User: Which surface does my 95-residue minibinder cover on its target, the protein with UniProt accession Q553D3?

Target: NRFKSVNELYSTELSYLNSLLILRDFYFIPMEVEARVTKLFKSEEINKVFSNLKSILQISTEITHLLEERLSVSPVKIGDIFVKFAPIFKIYVEYVNNFDKVAPQLKAMTENPQSKKFFSEQRNKSRVATDINSLLIMPVQRCPRYELLLREILKHTQEDHVEFKNIKSAYESIKDINKYINDR

Starting binder: GSRVRLFIYVEGDSPEKLREFAERVIEEARKLAEKLGGKIRVEVAEEGNRLLIVITIKGLTPEEAKEIAERLKELAEELAKKLGLEVYIFERIRK

Computed backbone of the complex, before any changes:
Amino acid sequence: NRFKSVNELYSTELSYLNSLLILRDFYFIPMEVEARVTKLFKSEEINKVFSNLKSILQISTEITHLLEERLSVSPVKIGDIFVKFAPIFKIYVEYVNNFDKVAPQLKAMTENPQSKKFFSEQRNKSRVATDINSLLIMPVQRCPRYELLLREILKHTQEDHVEFKNIKSAYESIKDINKYINDR
Amino acid sequence: GSRVRLFIYVEGDSPEKLREFAERVIEEARKLAEKLGGKIRVEVAEEGNRLLIVITIKGLTPEEAKEIAERLKELAEELAKKLGLEVYIFERIRK
């Protein structure tokens, strides 16, 4: 039903946000510290791995908080969020276009045994079995996932529902953004 | 206190005009935050012909947060028009 499909959008956004926070707190920030303190990493290497992750994290943080607020009110209205954010999702182009360079960069860095040890230690500290490569691909997958989630919500939204026009607009806007990202 | 956050996405053909846009919007945000005693954080992400500015100002009254949001939105829209840039703004005020 509609409520279940909207809750899936929220729950997967929260899961996505948590994965971005793991990237920031257990990899990005500690790597910046090591770059300054021990010189284990260069800033250029860190930037190549993470690209504009911080901007993506801020966007997901706001979307998560907005969805939490909207789910506490009846009827649940979330379409306007995605209509308004859709143009801003254009920043995902940079992340997506950089992604084919990430795995080679990480492989090059881990040829150094100290770096390999660092990544292993951070993964253990995070208490998450998922490796950094599996976390880093998640932003590449998120916008396509938004399209599918919004399509499912639209499917469960009757044409006379107060949210129909906004959900339809949201779905079409995200679909256009996914085409934009794919064409770049 | 109340918090305002603005996501200002701007794009155009001129890196120079994008830089001018960012500098003037950020300068005004800092002046308003200082005048009202708010604590400001600014983050900028720049890629080619795209720029995302995220401005967060905390420690405001609800009325001050609303005023800052409206003034910065108006400035960003007017400046984008003057410089021939395309701008999209998302703003949020939390108590």

Advisor: It lays four strands across a helical face. There, the target's hydrophobic Ile59, Leu66, Phe85, Ile88 and Ile91 lie among polar Gln58, acidic Glu62, Glu69 and Glu94, and basic Lys84 and Lys90. All structures and binding effects here are predictions, so experiments might show otherwise.

User: Call the best design so far the parent sequence. Judge F90M against it: does binding drop?

Advisor: No, predicted binding holds about steady. On the binder's fourth strand, Phe90 rests against target Leu66, Lys84 and Phe85. Methionine trades Leu66 for Ile88, suggesting that this patch accepts another hydrophobic shape. The parent sequence stays.

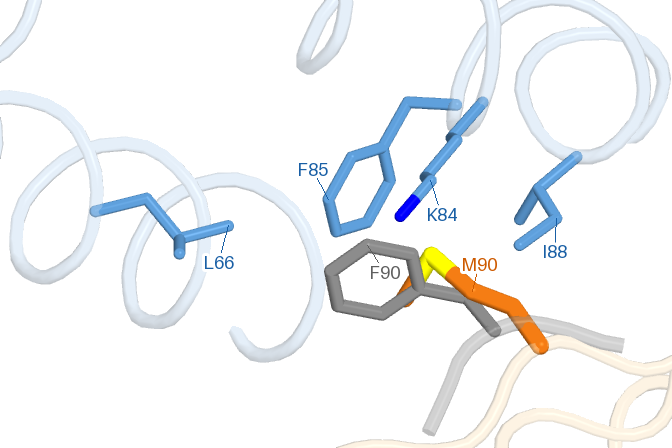
F90M, with the old side chain gray, the new one orange, and target Leu66, Lys84, Phe85 and Ile88 blue. These views use one predicted model apiece and draw its polar contacts as dashes; the discussion ignores those that don't recur across predictions.

User: If F7K/F90T were made, would the binder be stronger or weaker?

Advisor: Much weaker, by prediction. Binder Phe7, on the first strand, lies against target Gln58, Ile59 and Glu62. Replacing both it and Phe90 with charged or polar residues probably strips away hydrophobic packing, though the design cannot be placed reliably.

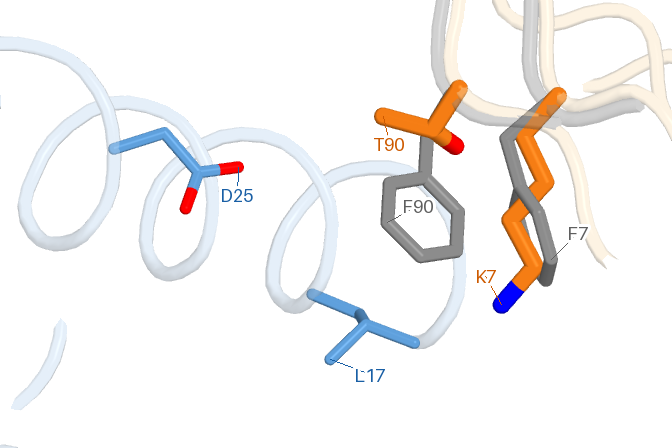
F7K/F90T, with the old binder overlaid on the new pose and target Leu17 and Asp25 drawn.

User: Is R50L a gain or a loss for binding?

Advisor: A large predicted loss. Binder Arg50, on the third strand, hydrogen-bonds to target Tyr180, despite sitting near the target's positive Arg184. Leucine cannot make that bond, which may matter, but its placement is too uncertain to settle the cause.

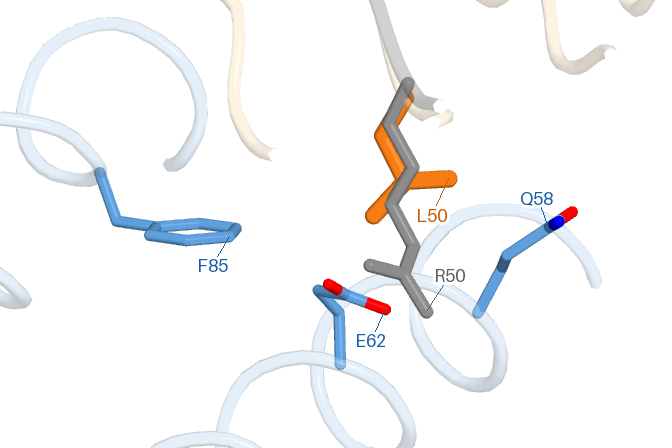
R50L, with the old binder overlaid on the new pose and target Gln58, Glu62 and Phe85 drawn.

User: Assuming A45T/F90I were built, would it beat the parent sequence?

Advisor: Most likely, yes: predicted binding improves, making this the parent sequence. On the binder's second strand, Ala45 only grazes target Ser55, whereas threonine hydrogen-bonds to it and meets target Asn52. Binder Ile90 exchanges target Leu66 for Ile88, and binder Tyr88 gains a hydrogen bond to the target's Lys84 backbone. Methionine makes the same exchange without benefit, so that alone does not explain the gain, and either mutation could contribute.

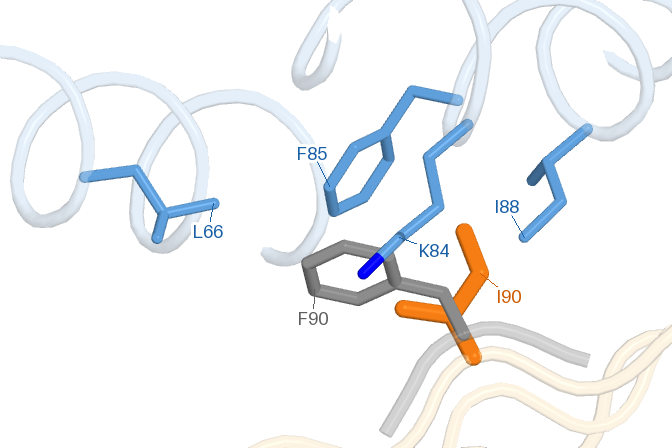
F90I beside target Leu66, Lys84, Phe85 and Ile88.

User: Suppose someone swaps in T45A/I90D. Is that an upgrade?

Advisor: No, a steep predicted downgrade, with no dependable pose. Alanine lacks the hydroxyl that bonds to target Ser55, and aspartate would bring a charge against target Phe85 and Ile88, where shedding its water is probably costly.

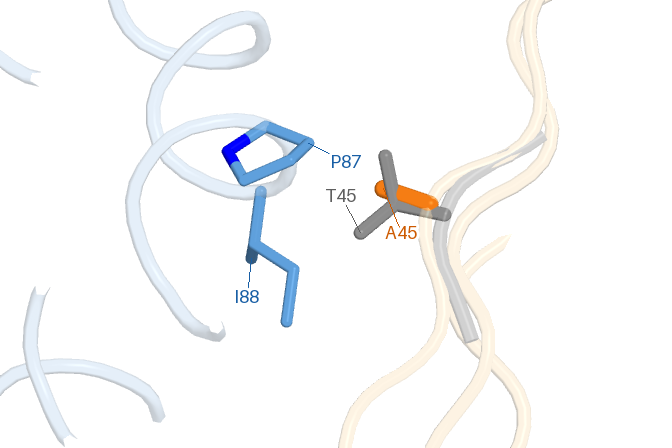
T45A, with the old binder overlaid on the new pose and target Pro87 and Ile88 drawn.

User: Characterise the effect of E43K/R94Q on binding.

Advisor: Unfavourable: modelled binding suffers. Binder Glu43, on the second strand, hydrogen-bonds to target Gln58, while lysine merely touches it. Binder Arg94, on the fourth, hydrogen-bonds to target His65, while glutamine just brushes target Glu69. Binder Arg3 also loses its salt bridge to target Glu62. These losses seem to outweigh a new bridge from binder Arg50 to target Glu94.

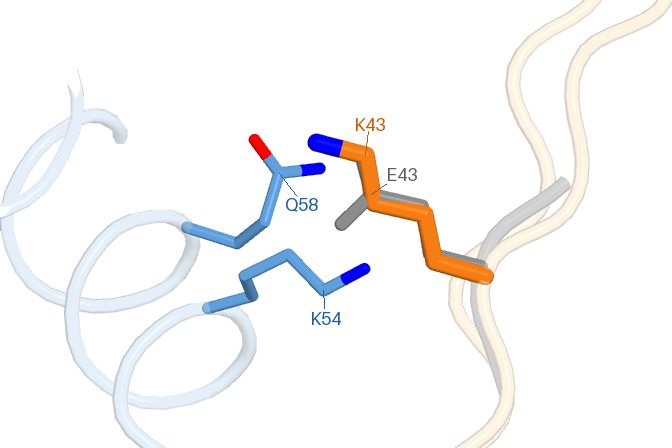
E43K beside target Lys54 and Gln58.

User: Judge E11K/T45A: does binding drop?

Advisor: Yes, it is predicted to drop sharply. Binder Glu11, on the first strand, forms a salt bridge with target Lys90. Lysine would plausibly turn attraction into repulsion, while alanine gives up the bond to target Ser55. The new contacts are uncertain.

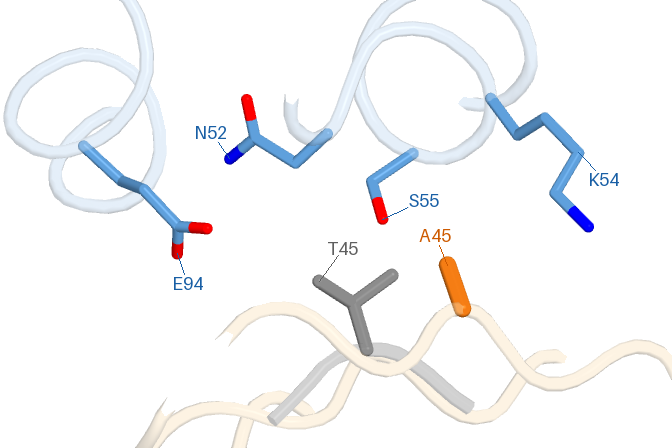
T45A with target Asn52, Lys54, Ser55 and Glu94.

User: Would E43T/R92Q make a stronger or weaker binder?

Advisor: Weaker, as computed. Binder Arg92, on the fourth strand, forms salt bridges with target Glu62 and Glu69, which neutral glutamine cannot keep. The shorter Thr43 may also miss target Gln58, though there is no trustworthy pose to confirm it.

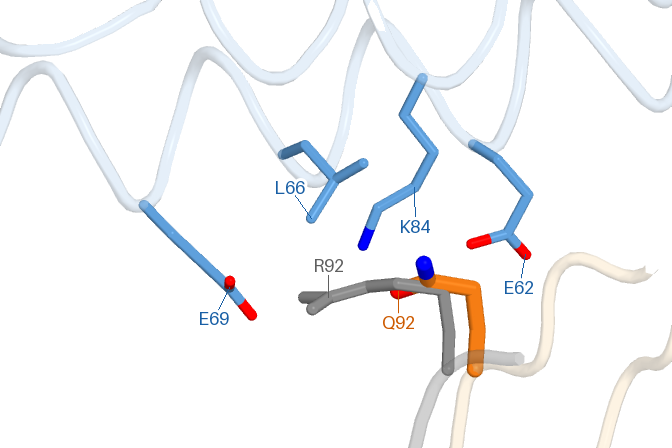
R92Q with target Glu62, Leu66, Glu69 and Lys84.

User: In your view, is T45A/Y88Q a gain or a loss?

Advisor: Seemingly a loss, going by the prediction. Binder Tyr88, on the fourth strand, covers target Pro87 and Ile88 and bonds to the Lys84 backbone. Glutamine lacks its broad ring, but the binder's Thr45 hydroxyl disappears too and the pose is unresolved, so neither takes sole blame.

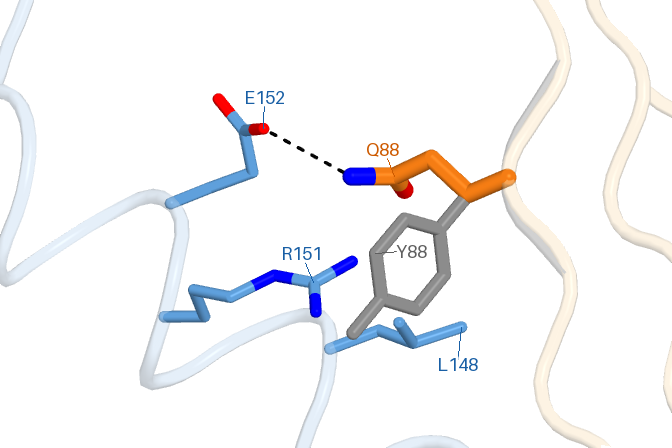
Y88Q, with the old binder overlaid on the new pose and target Leu148, Arg151 and Glu152 drawn.

User: If built, would E47D/R92E outdo the parent sequence?

Advisor: Most likely, yes, by a wide predicted margin, and it becomes the parent sequence. Binder Glu92 gives up arginine's bridges to target Glu62 and Glu69 for one to Lys84, while binder Arg94 picks up Glu62. On the second strand, binder Asp47 stays near target Glu94, as glutamate does. The rearranged charge pairs may help, but both new residues sit near target acids, so the contacts do not fully explain the gain.

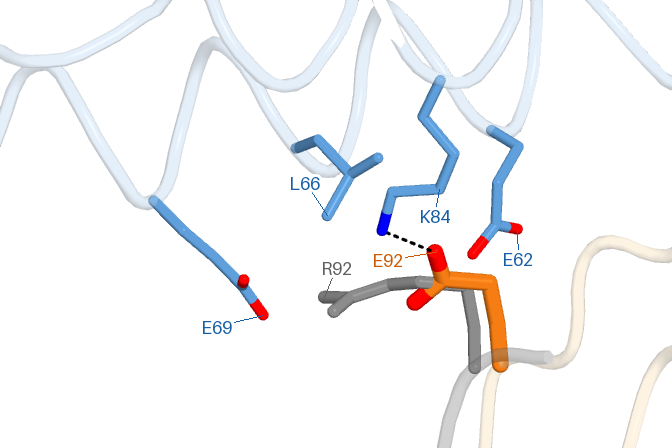
R92E beside target Glu62, Leu66, Glu69 and Lys84.

User: Suppose D47W/L52Y goes in. Is that an upgrade?

Advisor: No, a severe downgrade is expected. Binder Asp47 touches target Glu94, and binder Leu52, on the third strand, touches target Ile91. Adding bulky rings at both neighbouring sites may crowd this region, but no clear binding arrangement emerges.

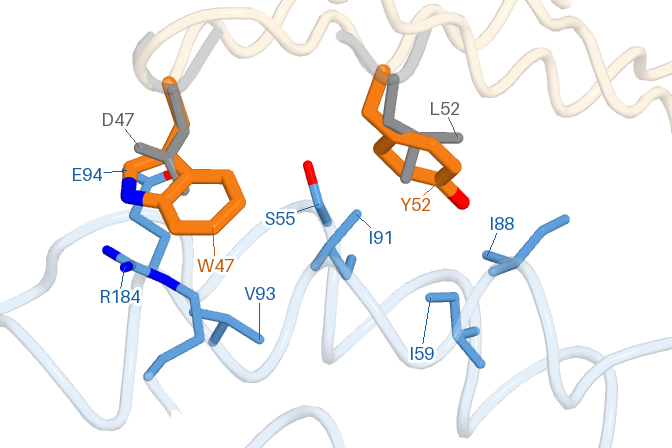
D47W/L52Y with target Ser55, Ile59, Ile88, Ile91 and Glu94.

User: Characterise what V54Q/I90Y does to binding.

Advisor: Very unfavourable: predicted binding falls a long way. On the third strand, binder Val54 leans on target Gln58, and glutamine hydrogen-bonds to it. Binder Tyr90 reaches target Leu66 but leaves Ile88. The binder shifts, and its Glu11 loses target Lys90 and nears acidic Glu94. That charge mismatch, or tyrosine's hydroxyl in a greasy patch, may outweigh the new bond.

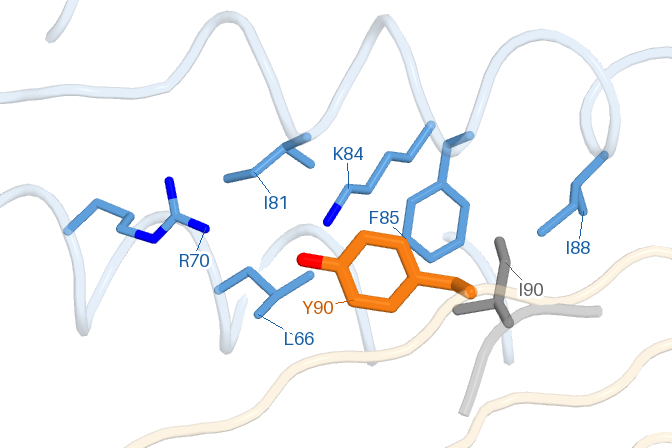
I90Y with target Leu66, Lys84, Phe85 and Ile88.

User: Judge Y9M/L52F: does binding fall?

Advisor: No, predicted binding climbs greatly, and this becomes the parent sequence. On the first strand, binder Met9 keeps tyrosine's contacts with target Ile88 and Ile91 but releases Lys90. Binder Phe52 lies against target Ser55 and Gln58, whereas leucine meets Ile91. As the pose shifts, binder Asp47 escapes target Glu94, binder Thr45 bonds to target Gln58 instead of Ser55, and binder Arg3 switches from target Glu62 to Glu69. Together the mutations may seat the sheet better.

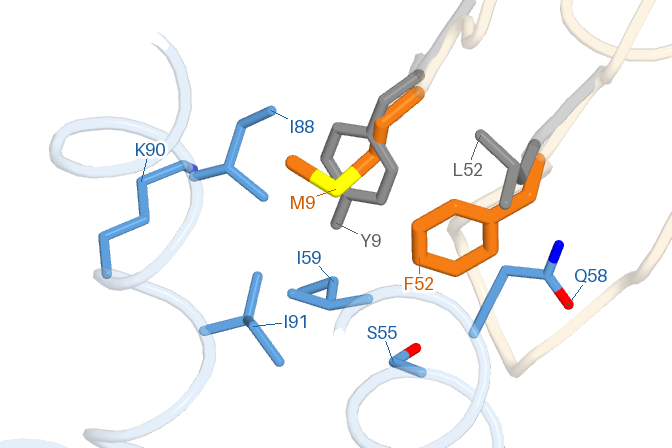
Y9M/L52F, with the old binder overlaid on the new pose and target Ser55, Gln58, Ile88, Lys90 and Ile91 drawn.

User: With M9Y/F52D, would you call the binder stronger or weaker?

Advisor: Far weaker in the prediction, so the parent sequence stays. Tyrosine returns where flexible methionine meets target Ile88 and Ile91, and a small acid replaces the ring against target Ser55 and Gln58. Lost packing and a buried charge are plausible causes, but the pose is unreliable.

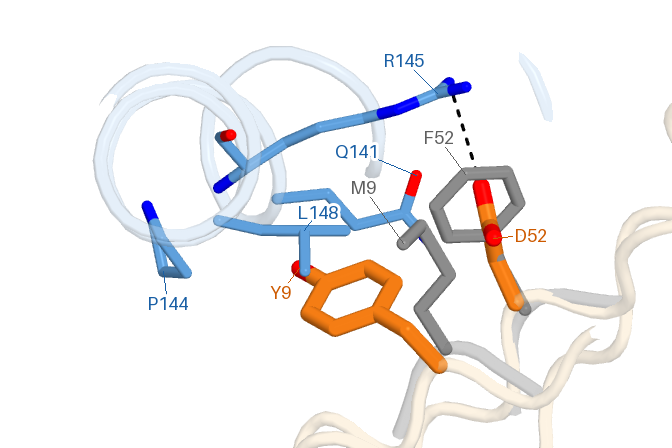
M9Y/F52D, with the old binder overlaid on the new pose and target Gln141, Pro144, Arg145 and Leu148 drawn.

User: Which design ranks best overall?

Advisor: The one carrying Y9M/A45T/E47D/L52F/F90I/R92E, predicted to bind far better than the start.

Its sequence: GSRVRLFIMVEGDSPEKLREFAERVIEEARKLAEKLGGKIRVEVTEDGNRLFIVITIKGLTPEEAKEIAERLKELAEELAKKLGLEVYIIEEIRK

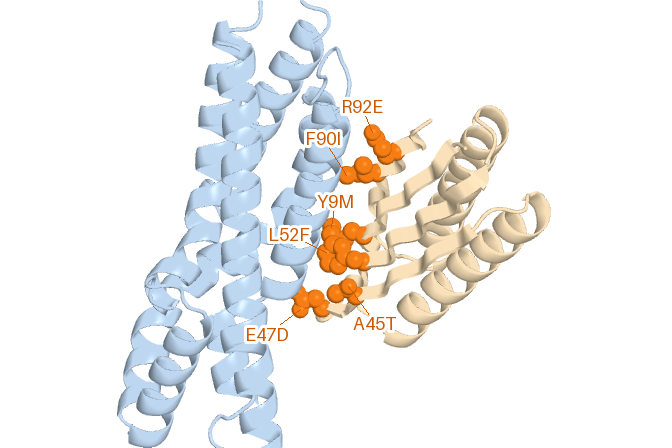
The final complex, with the target pale blue, the binder pale orange and side chains that differ from the start as orange spheres.

User: What does this target want from a binder?

Advisor: The predictions favour a hydrophobic centre: binder Phe7 against target Ile59 and Phe85, Met9 against target Ile88 and Ile91, and Ile90 against target Phe85 and Ile88. Binder rings add cover, with Phe52 over target Ser55 and Gln58, and Tyr88 over target Pro87.

Around that centre they favour polar partners. In the best design, binder Thr45 hydrogen-bonds to target Gln58, and binder Asp47 and Arg50 to target Ser55. Binder Glu11 and Glu86 pair with target Lys90, binder Glu92 now pairs with target Arg70, and binder Arg3, Arg5 and Arg94 meet the target's acidic Glu62 and Glu69 patch.

In the binder, they disfavour leucine at 50, charge at 7, 52 or 90, lysine at 11 or 43, glutamine at 88, and bulky rings at 47 and 52 together. Apart from R50L, these warnings come from paired mutations, so each is tentative on its own.